Scientist: The target is a GIN domain-containing protein from Xanthomonadaceae: LVGSGDLKAREVHGAAEVAKVQSGEIKLHGVAGNIKIGTIGSGDVDIRDVQGNVNVESVASGALNVRKVRGDLSVAHKGSGDIDVSEVSGSTRVPTDK

The starting minibinder is: GPPPPPDIRVDLGDGIDVDIEFDPDKNEIRIILTDKKTGRRLGFYIIRADDFSMREYEDDPSAPFRVEPDANQNTIRIIVQ

Here is the predicted structure of the unmutated complex.
Amino acid sequence: LVGSGDLKAREVHGAAEVAKVQSGEIKLHGVAGNIKIGTIGSGDVDIRDVQGNVNVESVASGALNVRKVRGDLSVAHKGSGDIDVSEVSGSTRVPTDK
Amino acid sequence: GPPPPPDIRVDLGDGIDVDIEFDPDKNEIRIILTDKKTGRRLGFYIIRADDFSMREYEDDPSAPFRVEPDANQNTIRIIVQ
Repeated sequence: LVGSGDLKAREVHGAAEVAKVQSGEIKLHGVAGNIKIGTIGSGDVDIRDVQGNVNVESVASGALNVRKVRGDLSVAHKGSGDIDVSEVSGSTRVPTDK
Repeated sequence: GPPPPPDIRVDLGDGIDVDIEFDPDKNEIRIILTDKKTGRRLGFYIIRADDFSMREYEDDPSAPFRVEPDANQNTIRIIVQ
């Protein structure tokens, strides 16, 4: 048996999009464009050094860590998972009703 | 000036790790796909950012992934099923 795959991307000079993160570890470090992530299940996502915006549709039980974003950060939905955000130059919109 | 760098779109699946890095000296995107359990390399692709030509250095034909450069959309898609 093999768990969900990991993704490591560095120095992406355009935008980056990841449709779904189940249980794997995602590292996106150094992205010049926008980042879009669909659903984070139970995996961990680490995003650092983004020149554009970061948009995440949903975080279920996993972790989202975001640091150093020149644009805006938004997370539309959050379950029981953790969101840790620092150094966002634009606006930060994350669910707060939990 | 140089053409805009491609956007990267990734659909992750089970059991396959994906490593993507831009090499600015060569203007190339390196993509390596590895079996997560064994560490065996299943795919190795170099895509030139200026014309989207793809060189395939290693590809297991039974592996459940595709790497699809698309010059019209200025994207590279990695799809693991």

All structures and binding outcomes here are computed, and none has been measured. Is the binder mutant V18→Y + D19→Q predicted to improve on this parent?

Colleague: No, it is a large step backward, with no reliable bound arrangement. V18, in binder strand 2, makes backbone hydrogen bonds with target D6 and K8 and rests against L7, while D19 only grazes target K8. Tyrosine may be too bulky beside L7.

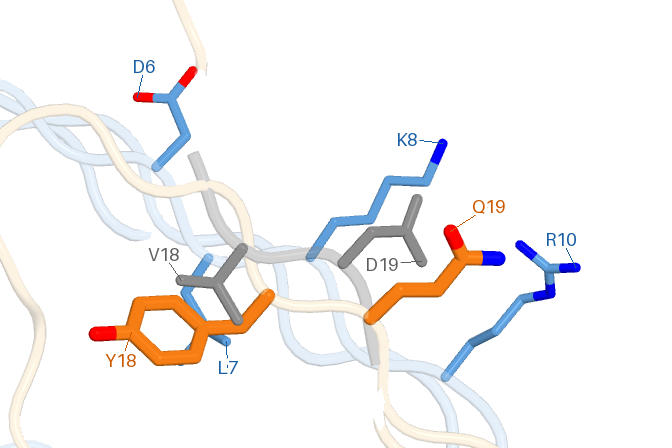
V18→Y + D19→Q near target D6, L7, K8 and R10, with old side chains gray, new ones orange and target residues blue. The close-ups each come from a single predicted structure, whose polar contacts are dashed; some don't hold up in repeat predictions, and the text doesn't count them.

Scientist: Is D11→V + D17→I likely to make the binder stickier?

Colleague: No, likely far less sticky. D11, in strand 1, hardly meets the target. D17, in strand 2, hydrogen-bonds to the backbone of target D6. Isoleucine removes a pairing of like charges but cannot make that bond, which may matter more.

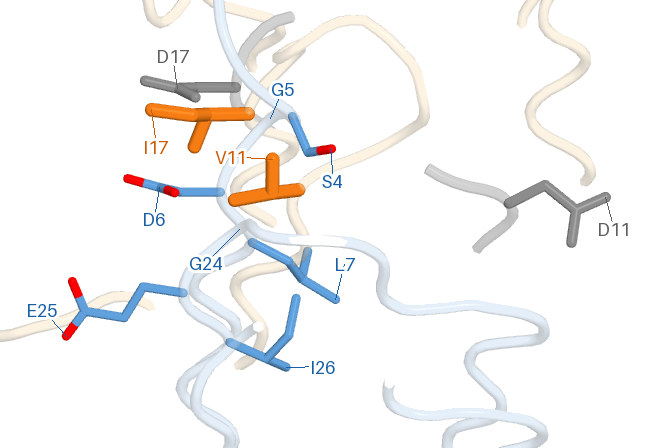
D11→V + D17→I overlaid on the parent's pose near target G5, D6 and L7.

Scientist: With R9→Y + F52→R, does the binder hold on any differently?

Colleague: Yes, it is predicted to lose much of its hold. Strand 1's R9 forms a salt bridge with target E17, which neutral tyrosine cannot replace. F52 has no lasting target contact, though a charge there might disturb the binder's fold.

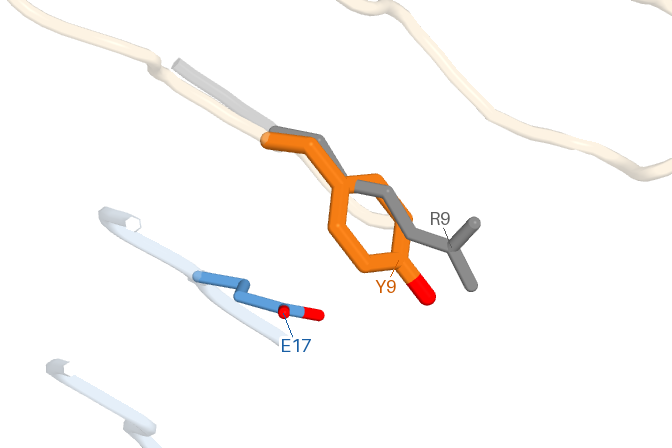
R9→Y beside target E17.

Scientist: Is P5→G + E21→H predicted to beat the parent?

Colleague: No, it falls far behind. The parent's loop residue P5 leans on target H13, and strand 2's E21 forms a salt bridge with target R10. The mutant gives up both the proline ring and the negative charge, so either could be responsible.

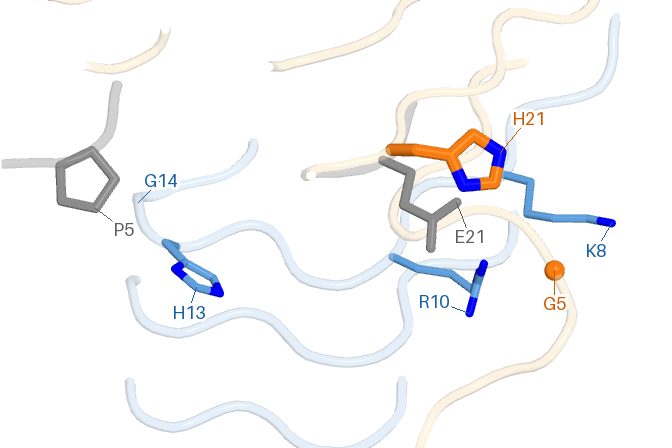
P5→G + E21→H overlaid on the parent's pose near target R10 and H13.

Scientist: Would L12→V + K36→R make it stickier?

Colleague: No, likely much less sticky. Both sit in binder loops: L12 contacts target L7, while K36 touches target S4 and pairs with D6's charge. Valine may fall short of L7, or arginine may fit poorly despite staying positive.

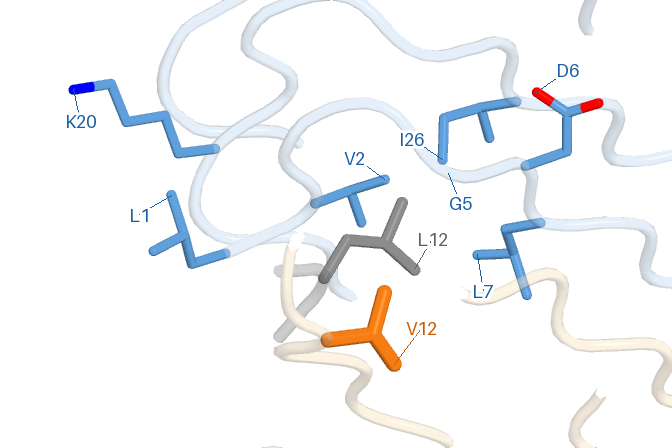
L12→V near target D6, L7 and I26.

Scientist: Does G13→N + G15→Y change its hold?

Colleague: Yes, the predicted hold weakens sharply. These loop glycines make backbone hydrogen bonds with target G5 and G3, respectively. Added side chains could crowd that close approach or restrict the loop's shape.

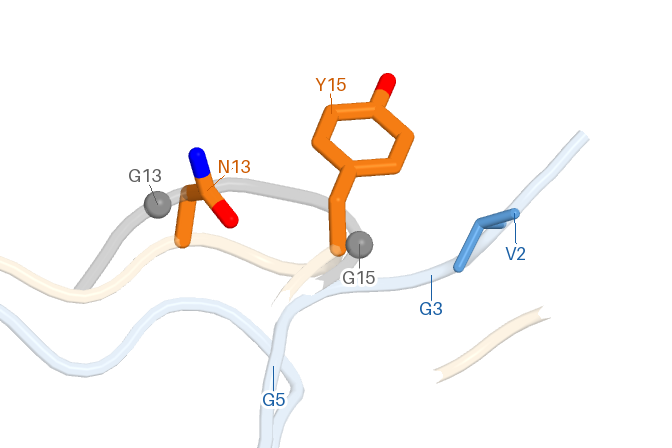
G13→N + G15→Y overlaid on the parent's pose near target V2, G3 and G5.

Scientist: Should we expect an improvement from P6→Q + V10→I?

Colleague: No, a major setback. Loop residue P6 just brushes target G14. V10, in strand 1, bonds to the backbone of target E17 and A19 and nestles against L7, where even one extra carbon might be too much.

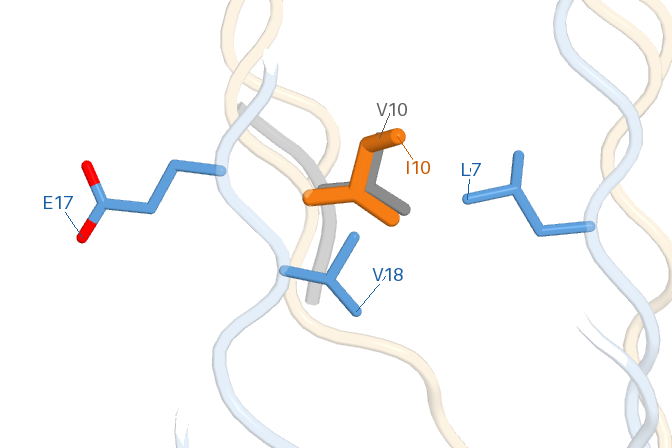
V10→I near target L7, E17 and V18.

Scientist: Is V18→L + K37→E likely to be stickier?

Colleague: No, likely far less so. Leucine is still hydrophobic, but may lack the shape and strand preference that suit V18 to its place against target L7. Loop residue K37 scarcely reaches target V2, though its charge reversal could contribute.

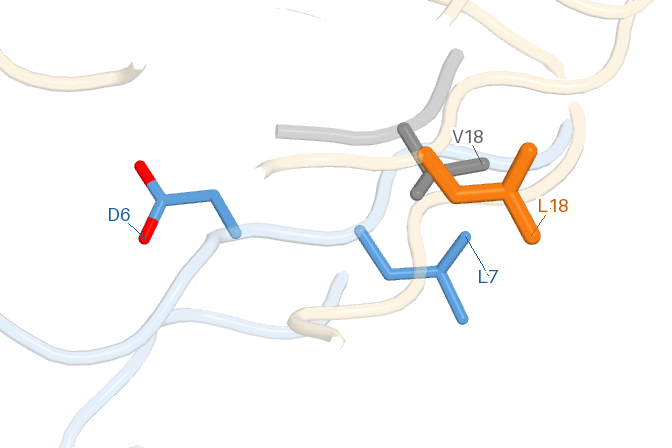
V18→L overlaid on the parent's pose beside target D6 and L7.

Scientist: If we swap in D14→S + E21→M, is the grip different?

Colleague: Yes, it is modelled as much weaker. Loop residue D14 only skims target G3, S4 and G5. Methionine cannot keep E21's salt bridge to target R10, a plausible cause, although neither swap is tested alone.

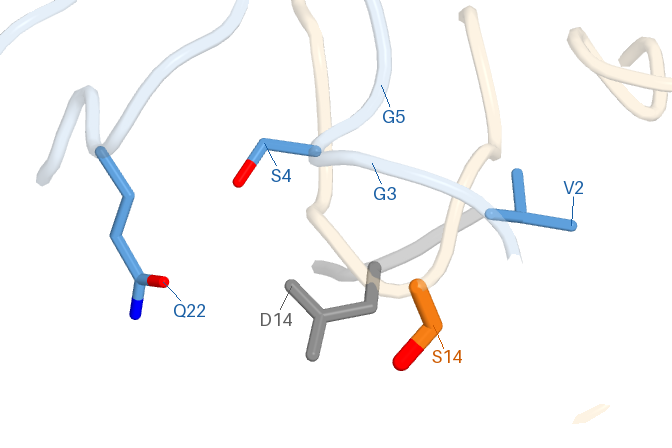
D14→S overlaid on the parent's pose near target G3, S4 and G5.

Scientist: Is P5→G + F22→R predicted to be an improvement?

Colleague: Yes, a large one, and it becomes the parent. G5 makes a backbone hydrogen bond with target H13, where proline simply rested against it. In strand 2, R22 keeps phenylalanine's backbone bond to target R10 and its packing against E11 and H13, and adds a hydrogen bond to H13. Glycine's flexibility and arginine's long, polar-tipped chain may both help. P5→G fared badly alongside E21→H, so it guarantees nothing by itself.

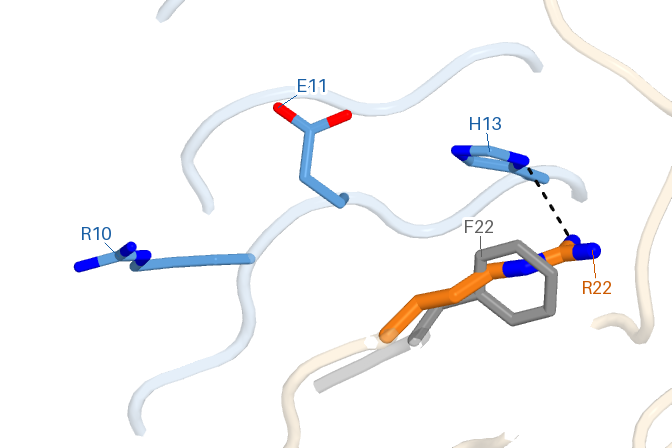
F22→R near target R10, E11 and H13.

Scientist: Does D14→G + Y57→L make this new parent stickier?

Colleague: No, likely far less sticky, with no dependable placement on the target. D14 now lies against target V2, and glycine would remove that side chain and perhaps loosen the loop. Y57, in strand 5, makes no consistent target contact.

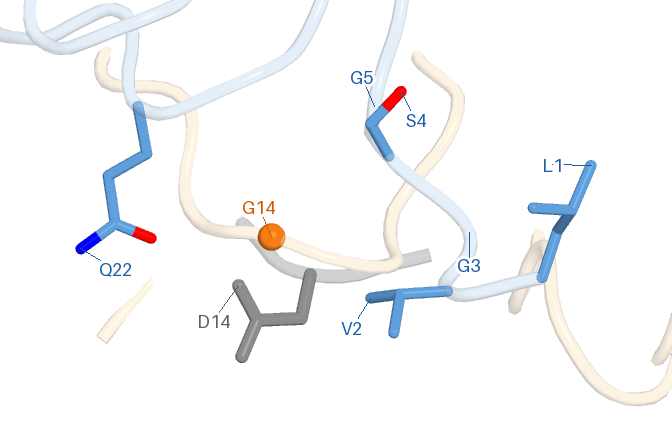
D14→G near target V2, G3 and S4.

Scientist: And does G15→D + Y57→L alter the hold?

Colleague: Not really; it is predicted to be about the same, so the parent stays. D15 loses glycine's backbone bond to target G3, and binder D14 leaves target V2. Binder P6 gains a backbone bond to target G14, perhaps compensating. Since Y57→L is tolerated here, D14→G looks the likelier cause of the previous loss.

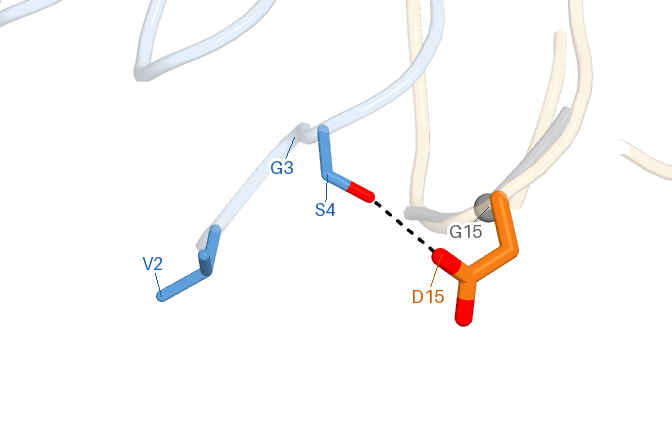
G15→D near target V2, G3 and S4.

Scientist: Is P2→D + V10→I expected to outdo the parent?

Colleague: No, it does far worse. Loop residue P2 has only glancing contacts, including target H13 and A32. Both mutants carrying V10→I fare badly, which suggests a tight fit at target L7 without proving it.

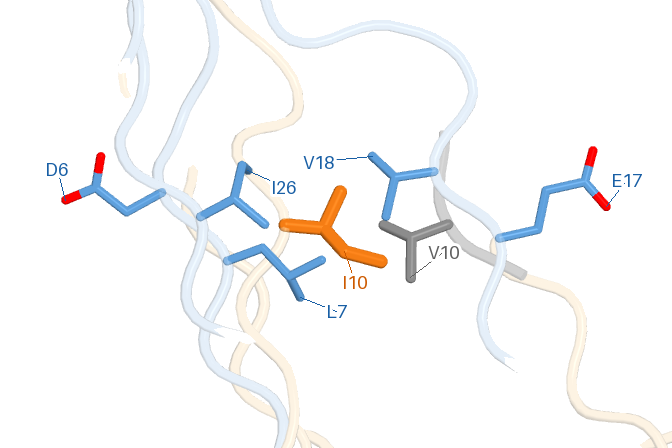
V10→I overlaid on the parent's pose near target L7, E17 and V18.

Scientist: Might P6→L + G13→A be stickier?

Colleague: No, likely much less sticky. P6 lightly touches the target loop from V12 to A15, and leucine would remove its rigidity. Alternatively, even alanine's methyl group could upset G13's backbone bond to target G5.

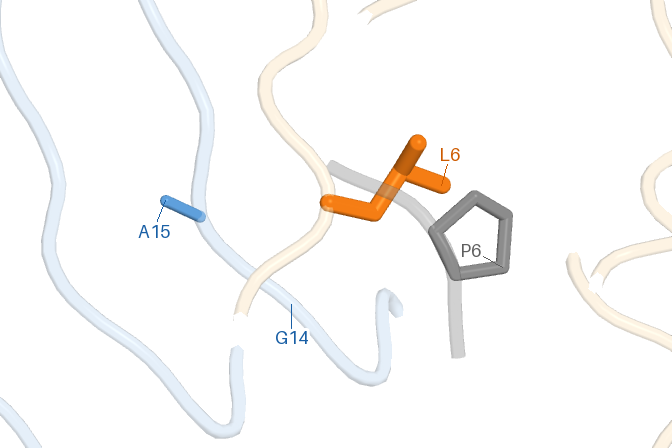
P6→L beside target G14 and A15.

Scientist: Does the binder hold differently with D17→N + K37→R?

Colleague: Yes, its predicted hold drops steeply. Asparagine should ease repulsion from target D6 while still allowing hydrogen bonds, and K37 has no stable target contact in this parent. The contacts don't explain this loss.

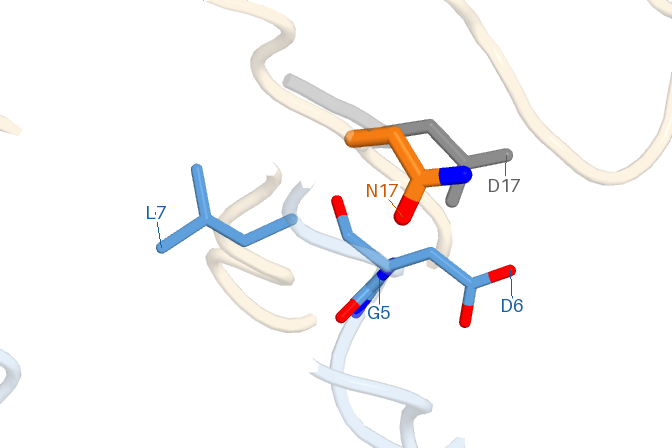
D17→N overlaid on the parent's pose near target G5, D6 and L7.

Scientist: Is E56→R + T75→V predicted to improve on the parent?

Colleague: Yes, it is an improvement, and both swaps carry forward. These positions, in strands 5 and 7, have no persistent target contact before or after. Elsewhere, binder P6 gains a backbone bond to target G14 and binder I8 settles against target A16, while binder D14 leaves target V2. The effect may be indirect, through the fold, and neither swap can take sole credit.

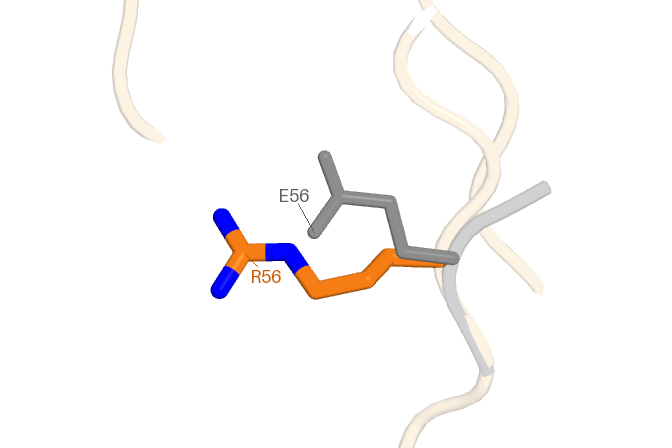
E56→R, with no target residue close enough to draw.

Scientist: Is D7→N + E21→D likely to add stickiness?

Colleague: No, it is likely about unchanged, and the parent stays. In strand 1, N7 keeps the packing and hydrogen bond with target A15. The shorter D21 keeps the salt bridge to target R10 but no longer packs against it. Binder P6 and R22 lose their backbone bonds to target G14 and R10. Set beside the histidine and methionine mutants, this suggests charge matters more than length at position 21.

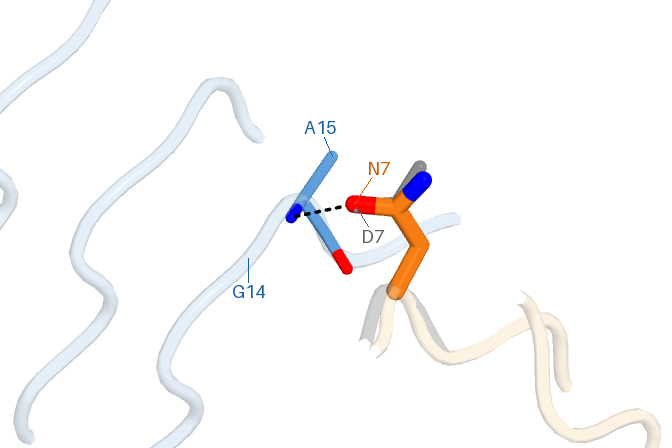
D7→N beside target G14 and A15.

Scientist: Which design comes out best overall?

Colleague: The one carrying P5→G + F22→R + E56→R + T75→V, predicted to bind far better than the start: GPPPGPDIRVDLGDGIDVDIERDPDKNEIRIILTDKKTGRRLGFYIIRADDFSMRRYEDDPSAPFRVEPDANQNVIRIIVQ

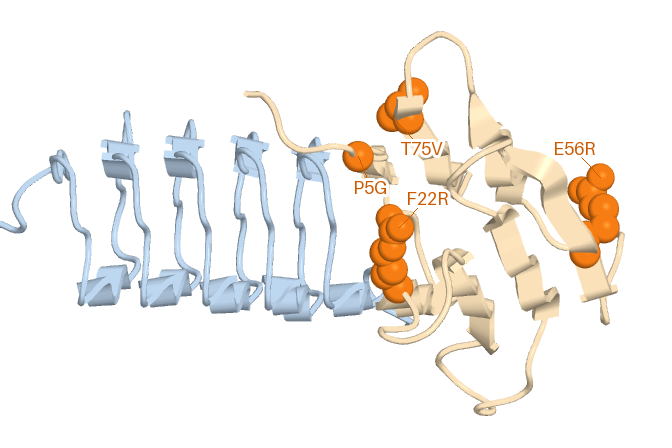
The final complex, with the target pale blue, the binder pale orange and side chains changed from the start as orange spheres.

Scientist: So what does this target want from a binder?

Colleague: The predictions favor backbone pairing along two stretches: binder I8 and V10 with target A15, E17 and A19, and binder V18, I20 and R22 with target D6, K8 and R10. Hydrophobic binder residues V10, L12, V18 and I20 gather around target L7. Charges are matched by binder R9 at target E17, binder K36 at target D6, and an acid at binder position 21 facing target R10. Near target H13, the favored binder pair is G5 with R22, while R56 with V75 appears to help from outside the interface.

They favor keeping binder G13, D14 and D17, and disfavor resizing the side chains around target L7 or removing the salt bridges. Because every mutant pairs two swaps, these preferences for single positions remain inferences.